# Antibody variants against a HypC-family hydrogenase chaperone

The starting design is an antibody Fv that sits across the strands and a helical face of its target, a HypC/HybG/HupF family hydrogenase formation chaperone from Thermodesulfobacteriaceae. All structures and binding changes described here are computed predictions, not laboratory observations.

Target sequence: MCLAYPYQILEITGPFTAKATVDGVSKEIYISLIGEPLRPGDWVLVHVDFAIQKIDEKTALETLKAYYEIFSKQYI

Starting design: VH: QVQLVQSGAEVKKPGASVKVSCKAFGYTFTSYNIHWVRQAPGQGLEWVGWIDPKFGNTNYAQKFQGRVTMTRDTSISTAYMELSRLRSDDTAVYYCARGGRNKPGLVIWGQGTMVTVSS VL: DIQMTQSPSSVSASVGDRVTIACRASESVYSMVNWYQQRPGKAPQLLIYATYILHSGVPSRFSGSGSGTDFTLTINSLQPEDFATYYCQQYRSLLWTFGGGTKLEIK

A model of the two together, with the target as the first chain:
């Protein structure tokens, strides 16, 4: 199952593009699927380089915490 | 075998600049940000900033804004930190570091580069 | 900037003791706190991330807790290799900050 991962908006780079970051990793994403304005500091769920949902900070951090717990339990 | 290897110690006079290198081994250099952290003798850790090696964009602590420049050369998997207009309180060990897979925080650290600024 | 204040600045303890180190953020960082260990003359090493998750290879005598502004690192049954300096660090902000450090010394 492909799971969406939270990213925080760093910069809006065009009408449908943004740079985003999480865990010290940055990438450019497409924001055309989000039906509302986004600003630096906003959180989105990202799947295959597309923002698919705007989420609030608490939800983003709880989602990250759940992912960290899952990944920390995987052996090699 | 993931490793960050830094350039050697430097002695500089006030007003000069220093450029410290950080060469990455054993992983895809462009996949992780490189952070710089310094530590003055007997003091705590101080975050300087990070660079995204893929796109070259940077984020600096406000204290260093205007004096620090972080760059990279992806062809040799090397990040650089240049600090200008040096003063004696810039004397410190400068570390480069990067994160781990799917976790926050700095997992891989270089050995540190001592920069001494003295008259 | 979010300030991270550690206490105590140093602590003297014996092998086998339980030690607790505190870290307070100037505003909520939720659970976005890491802890690092630095042995004398060495680079820091990640110890705990996301407040309580042990980095791989870290012994279970280390634990972390807290949320919001108040965080603790606890070492149960202190070992000789645990004498080091410990730093908390917040990553809620894009501008990361470290605490001032807590030096743990052998009594």
């Amino acid at each position: 199952m492909c799971l969406a991962y939270p990213y925080q908006i760093l910069e809006i780079t065009g009408p449908f593009t943004a740079k985003a970051t999480v865990d010290g990793v940055s990438k450019e994403i497409y924001i055309s699927l989000i039906g509302e304005p986004l600003r630096p500091g906003d959180w989105v769920l990202v799947h295959v380089d597309f923002a698919i949902q705007k989420i609030d900070e608490k939800t983003a951090l709880e989602t990250l915490k759940a992912y960290y717990e899952i990944f920390s339990k995987q052996y090699i | 075998q993931v490793q960050l290897v830094q350039s050697g110690a430097e002695v500089k006079k006030p007003g000069a600049s220093v450029k410290v290198s950080c060469k990455a081994f054993g992983y895809t250099f462009t996949s992780y940000n490189i952070h710089w952290v310094r530590q003055a003798p007997g003091q705590g850790l101080e975050w300087v900033g990070w660079i995204d090696p893929k796109f070259g964009n940077t984020n600096y602590a406000q204290k260093f804004q205007g004096r620090v420049t972080m760059t990279r050369d992806t062809s040799i998997s090397t990040a650089y930190m240049e600090l200008s207009r040096l003063r004696s309180d810039d004397t410190a060990v400068y570390y480069c570091a990067r994160g781990g897979r799917n976790k926050p925080g700095l997992v891989i650290w270089g050995q540190g580069t001592m920069v001494t600024v003295s008259s | 900037d979010i300030q991270m204040t550690q206490s105590p600045s140093s602590v003297s303890a014996s092998v086998g003791d339980r030690v607790t180190i505190a870290c307070r953020a100037s505003e909520s960082v939720y659970s976005m706190v890491n802890w690092y260990q630095q042995r004398p003359g060495k680079a820091p090493q990640l110890l705990i991330y996301a407040t309580y998750i042990l980095h791989s290879g870290v012994p279970s005598r280390f634990s972390g807790s807290g949320s919001g502004t108040d965080f603790t690192l606890t070492i149960n049954s202190l070992q000789p290799e645990d004498f080091a300096t410990y730093y908390c660090q917040q990553y809620r902000s894009l501008l990361w900050t470290f605490g001032g450090g807590t030096k743990l010394e052998i009594k």

The prefixes H: and L: mark the antibody's heavy and light chains, and unprefixed residues belong to the target. Numbering is sequential along each chain.

On the strand side, H:Trp50 rests on Leu10 and H:Phe55 on Lys27, while H:Asn33 makes a backbone-to-backbone hydrogen bond with Gly24 in a loop. On the helical side, H:Pro104, L:Tyr49 and L:Ile53 gather around Tyr68, H:Asn102 meets Phe71, and L:Tyr30 and L:Met32 cover Leu61. L:Tyr52 lies against Lys65 and Glu69, and L:Arg92 forms a salt bridge with Glu57.

Each mutant is compared with the parent sequence, meaning the best design so far.

## 1. H:P104F and L:S31E

What do phenylalanine in CDR-H3 and glutamate in CDR-L1 do together?

Result: The predicted effect is negative, so the parent sequence stays. H:Pro104 originally presses against Tyr68, and L:Ser31 only grazes Lys65. The mutant cannot be placed reliably. Phenylalanine may crowd the proline's site, but either replacement could be responsible.

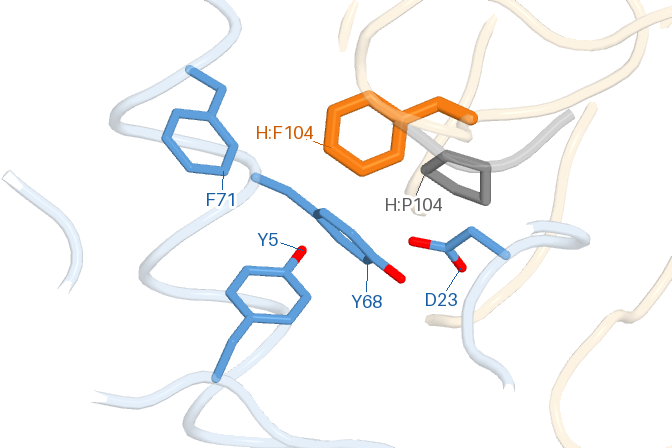
H:P104F near Tyr5, Asp23, Tyr68 and Phe71, with the old side chain gray, the new one orange and target residues blue. In every panel, a dashed line is a polar contact in that particular model; the text follows the consensus of the predictions, so the two can differ.

## 2. L:Y52S

What happens when a CDR-L2 tyrosine shrinks to serine?

Result: The replacement is predicted to be helpful and joins the parent sequence. Tyrosine packs against Lys65 and Glu69 and hydrogen-bonds to the latter, whereas serine just brushes Lys65. However, nearby L:Ala50 gains a backbone hydrogen bond to Lys65, suggesting that a smaller side chain lets the loop settle better against the helix.

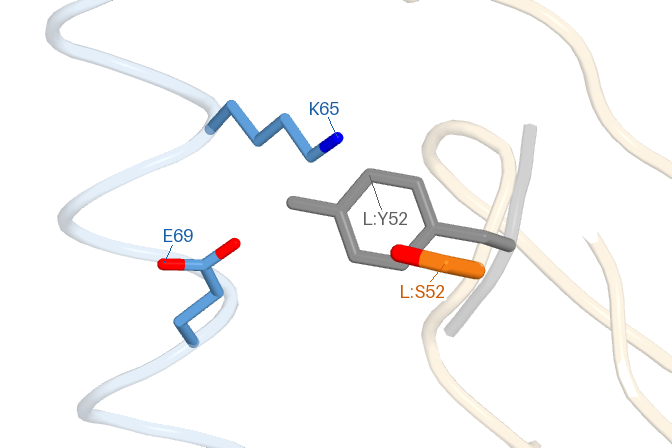
L:Y52S beside Lys65 and Glu69.

## 3. H:F55T

How does threonine compare with phenylalanine in CDR-H2?

Result: It is predicted to be harmless, with no gain to carry forward. The ring's packing against Lys19, Ser26 and Lys27 disappears, and threonine finds no lasting partner. Other residues may compensate: H:Asn33 gains packing with Val25 and a hydrogen bond to Ser26, and H:Asn57 leans on Lys19.

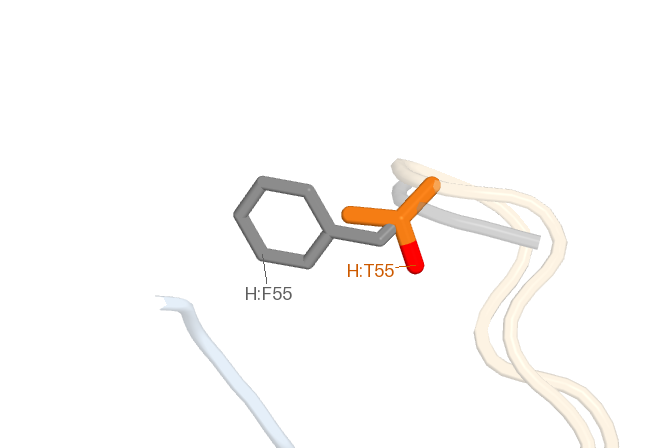
H:F55T with the old binder overlaid on the new pose and no target residue near enough to draw.

## 4. L:M32I and L:I53Y

What follows from a branched side chain in CDR-L1 and an aromatic one in CDR-L2?

Result: The pair is predicted to be harmful and is dropped. In the parent sequence, L:Met32 touches Leu61, and L:Ile53 fits against Tyr68 and Glu69. Changing their shapes may disturb the fit along the helix, but no dependable model of the complex shows how.

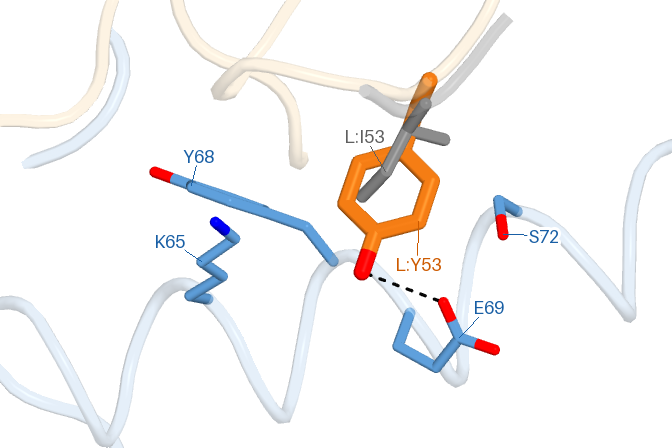
L:I53Y with Lys65, Tyr68, Glu69 and Ser72.

## 5. H:N33T and H:K103Y

How does the design respond to threonine in CDR-H1 and tyrosine in CDR-H3?

Result: The predicted effect is strongly negative, and neither is kept. H:Asn33 holds Gly24 through packing and a backbone hydrogen bond, while H:Lys103 only skims Asp23 and Tyr68. Threonine branches close to the backbone and might upset the Gly24 pairing, though the mutant's placement is uncertain and the tyrosine could also be the cause.

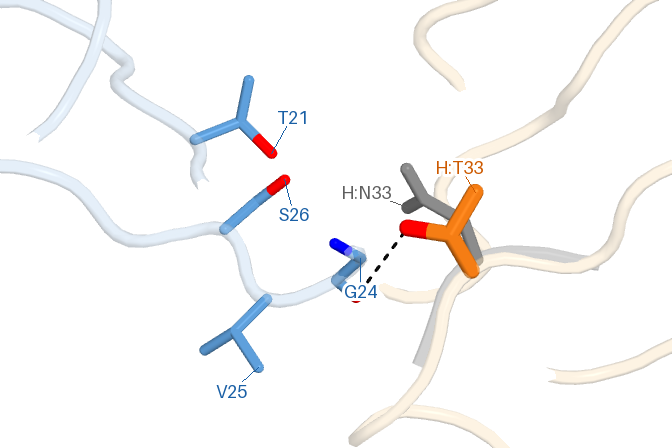
H:N33T near Thr21, Gly24, Val25 and Ser26.

## 6. H:F55L and H:R101E

What comes of pairing leucine in CDR-H2 with a charge reversal in CDR-H3?

Result: The predicted effect is about neutral, leaving the parent sequence in place. Leucine keeps the phenylalanine's contacts with Lys19 and Lys27 and trades Ser26 for Glu28. Ser26 loses its hydrogen bond with H:Asp52 but gains one with H:Asn33. Neither arginine nor glutamate at H:101 touches the target consistently, which may explain why the reversal is tolerated.

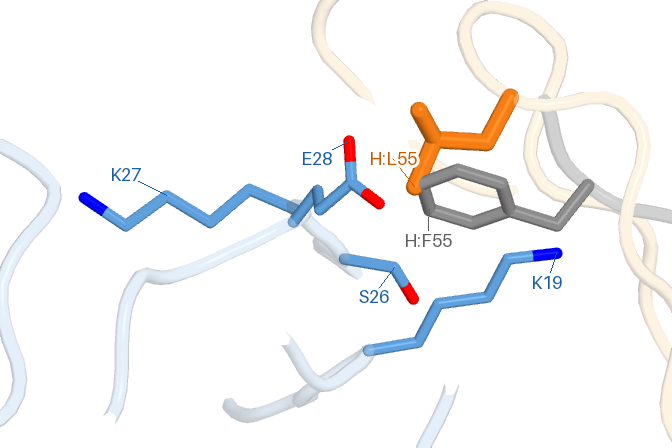
H:F55L alongside Lys19, Ser26, Lys27 and Glu28.

## 7. H:P104Y

What if the CDR-H3 proline alone becomes tyrosine?

Result: This replacement is predicted to be very harmful and is rejected. Proline sits against Tyr68, whereas the mutant has no convincing bound arrangement. Proline is compact and restricts the backbone, so tyrosine probably costs the loop its shape, its close fit, or both.

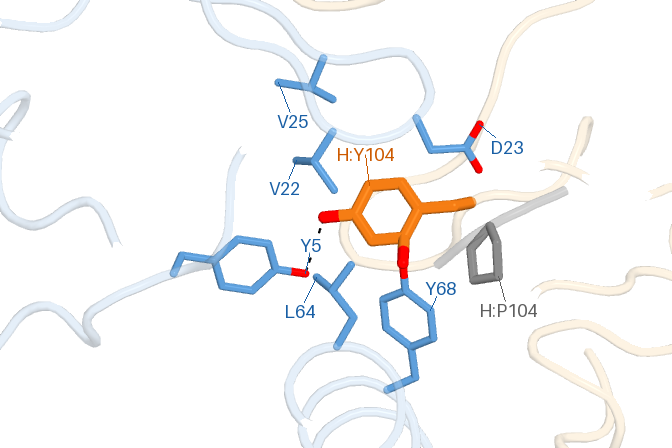
H:P104Y among target residues including Tyr5, Asp23, Leu64 and Tyr68.

## 8. H:R101V and H:P104Y

How does the same tyrosine fare with a valine earlier in the loop?

Result: Again the predicted effect is strongly negative, and the parent sequence stands. H:Arg101 has no stable contact to lose, but the proline that meets Tyr68 is gone, and the complex cannot be modelled with confidence. H:P104Y does similar damage alone, making it the likely cause.

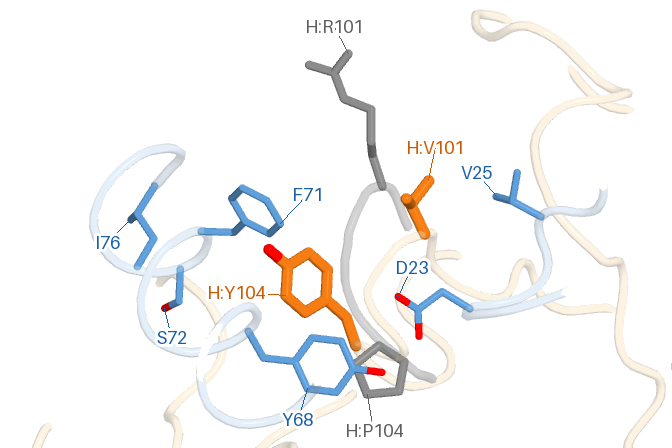
H:P104Y and H:R101V with target residues including Asp23, Val25, Tyr68 and Phe71.

## 9. L:Y30W and L:M32I

What is the effect of tryptophan and isoleucine in CDR-L1?

Result: Together they are predicted to be harmless, but are not adopted. Tryptophan covers Lys58 and Leu61 as tyrosine does, and isoleucine keeps Leu61 while reaching Tyr68. L:Leu94 gains contact with Gln8 and Leu10, perhaps offsetting the loss of L:Ala50's hydrogen bond to Lys65. Tolerance of L:M32I here points tentatively to L:I53Y as the problem in mutant 4.

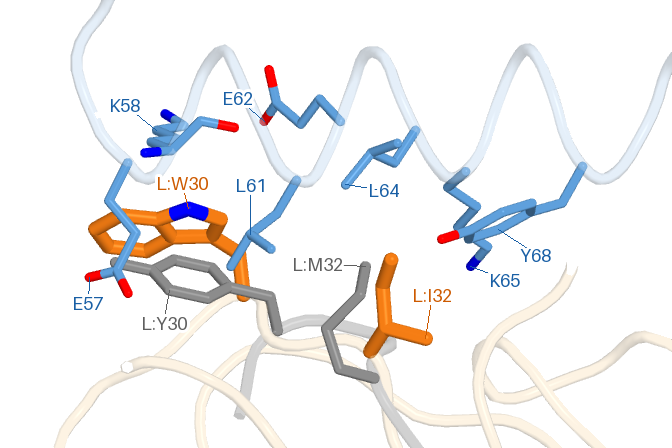
L:Y30W and L:M32I facing target residues including Lys58, Leu61, Lys65 and Tyr68.

## 10. H:P104S and L:Y49T

What happens when two neighbors of Tyr68 become small and polar?

Result: A large negative effect is predicted, so both replacements are discarded. The CDR-H3 proline and the framework tyrosine each contact Tyr68, and without them the binder's position is unresolved. Serine and threonine probably offer that aromatic ring too little nonpolar surface, though their separate effects are unknown.

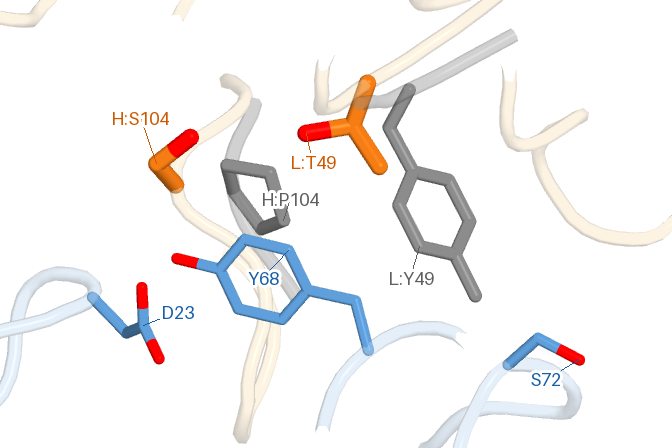
H:P104S and L:Y49T near Asp23, Tyr68 and Ser72.

## 11. H:D52F

What does exchanging a CDR-H2 aspartate for phenylalanine do?

Result: The exchange is predicted to be harmless, and the parent sequence is unchanged. Aspartate's hydrogen bond to Ser26 gives way to ring packing against Val25 and Ser26, apparently an even trade.

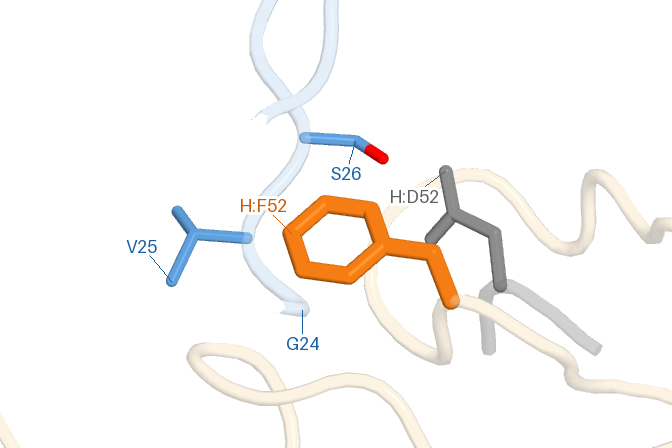
H:D52F next to Gly24, Val25 and Ser26.

## 12. L:Y91S

How does serine perform in place of a CDR-L3 tyrosine?

Result: The predicted effect is strongly positive, and this mutant becomes the parent sequence. Tyrosine makes only glancing contact with Tyr68, and serine has no persistent contact at all. The gains lie elsewhere: L:Met32 now meets Tyr68, while L:Ala50 and L:Ile53 pack against Lys65. Removing the ring plausibly lets the light chain sit more snugly on the helix.

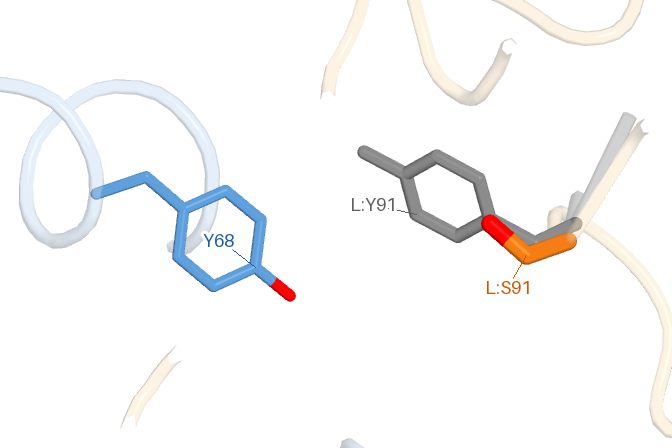
L:Y91S shown with Tyr68.

## 13. L:I53E

What does a negative charge do at this CDR-L2 position?

Result: It is predicted to be harmful, so isoleucine stays. Isoleucine spans Lys65, Tyr68 and Glu69. Glutamate forms a salt bridge with Lys65 and a hydrogen bond to Ser72, but gives up Tyr68 and lies close to the similarly charged Glu69. L:Ala50 also loses its packing with Lys65. Repulsion and lost packing seem to outweigh the new polar bonds.

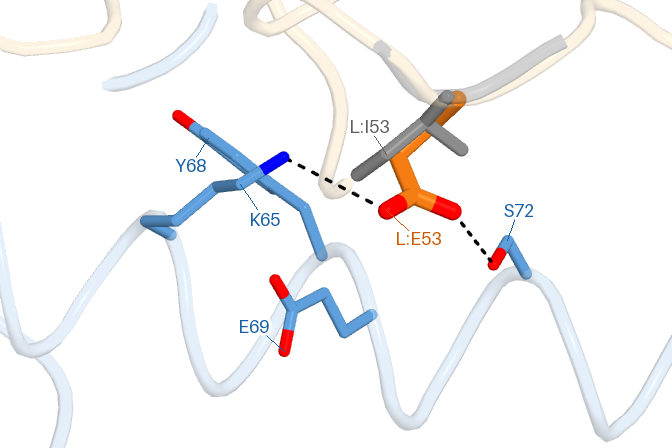
L:I53E beside Lys65, Tyr68, Glu69 and Ser72.

## 14. L:S31L and L:R92T

How do leucine in CDR-L1 and threonine in CDR-L3 affect the design?

Result: The combination is predicted to be very harmful and is set aside. Leucine packs against Lys65, which serine hardly reaches, and threonine touches Leu61, but arginine's salt bridge with Glu57 is lost. That loss is a plausible cause, given that several other contacts are gained, although neither replacement is tested alone.

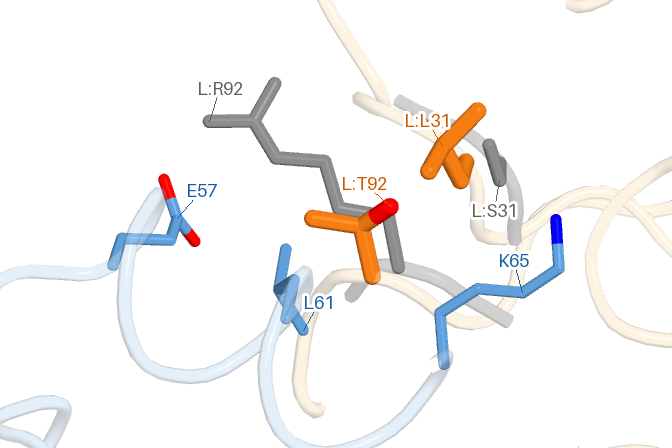
L:R92T and L:S31L with Glu57, Leu61 and Lys65.

## 15. H:D52T and H:N102F

What changes with threonine in CDR-H2 and phenylalanine in CDR-H3?

Result: A positive effect is predicted, and both enter the parent sequence. Threonine rests on Ser26, which aspartate only grazes in the preceding design. Phenylalanine keeps asparagine's contact with Phe71 and adds packing with Tyr5 and a backbone hydrogen bond to Asp23. H:Asn33 also gains hydrogen bonds to Thr21 and Ser26. The aromatic cluster is an appealing explanation, but the credit belongs to the pair.

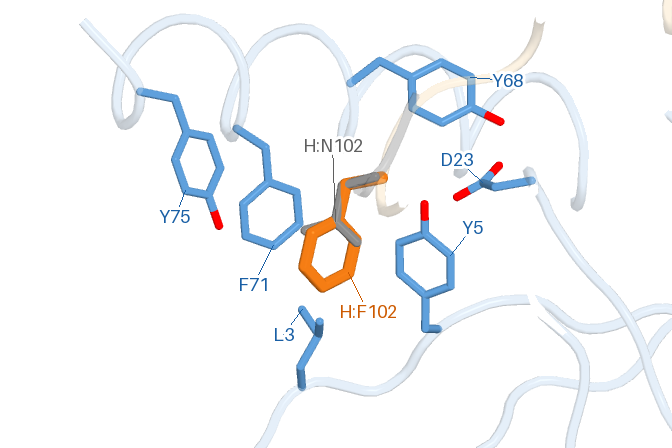
H:N102F among target residues including Tyr5, Asp23, Tyr68 and Phe71.

## 16. H:N57S

What if a CDR-H2 asparagine is shortened to serine?

Result: The predicted effect is roughly neutral, and asparagine is retained. Its hydrogen bonds to Glu11 and Lys19 dwindle to faint contacts with serine. Elsewhere, H:Phe102 gains Tyr75, and L:Arg92 loses packing with Glu57. Those hydrogen bonds may add little because water can satisfy the same groups.

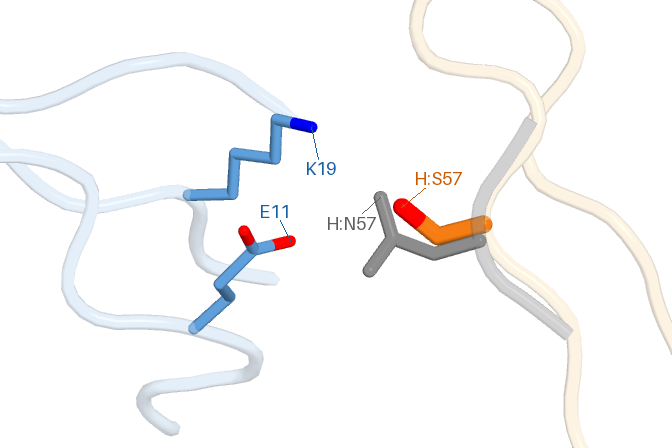
H:N57S near Glu11 and Lys19.

## What this target wants from a binder

The best design is mutant 15, which carries L:Y52S, L:Y91S, H:D52T and H:N102F. Their combined predicted effect relative to the start is strongly positive, and the interface is modelled with confidence.

Final sequence: VH: QVQLVQSGAEVKKPGASVKVSCKAFGYTFTSYNIHWVRQAPGQGLEWVGWITPKFGNTNYAQKFQGRVTMTRDTSISTAYMELSRLRSDDTAVYYCARGGRFKPGLVIWGQGTMVTVSS VL: DIQMTQSPSSVSASVGDRVTIACRASESVYSMVNWYQQRPGKAPQLLIYATSILHSGVPSRFSGSGSGTDFTLTINSLQPEDFATYYCQQSRSLLWTFGGGTKLEIK

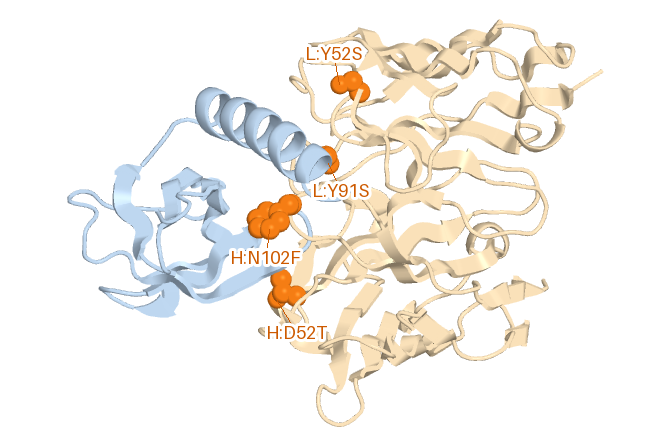
The final complex, with the target pale blue, the binder pale orange and side chains that differ from the start as orange spheres.

Along the helix, the predictions favor close, largely nonpolar packing: proline at H:104, tyrosine at L:49 and isoleucine at L:53 around Tyr68, with an aromatic at L:30 and methionine or isoleucine at L:32 over Leu61. Serine is preferred to tyrosine at L:52 and especially L:91, apparently because it lets neighboring residues engage. Paired replacements also support, less directly, arginine at L:92 opposite Glu57 and phenylalanine at H:102 against Tyr5 and Phe71.

On the strand side, the favored design keeps H:Asn33 paired with Gly24 and H:Trp50 on Leu10, while H:52, H:55 and H:57 tolerate varied side chains. The predictions disfavor a bulky aromatic at H:104, a negative charge at L:53 beside Glu69, and combinations that remove Tyr68's packing partners or the Glu57 salt bridge.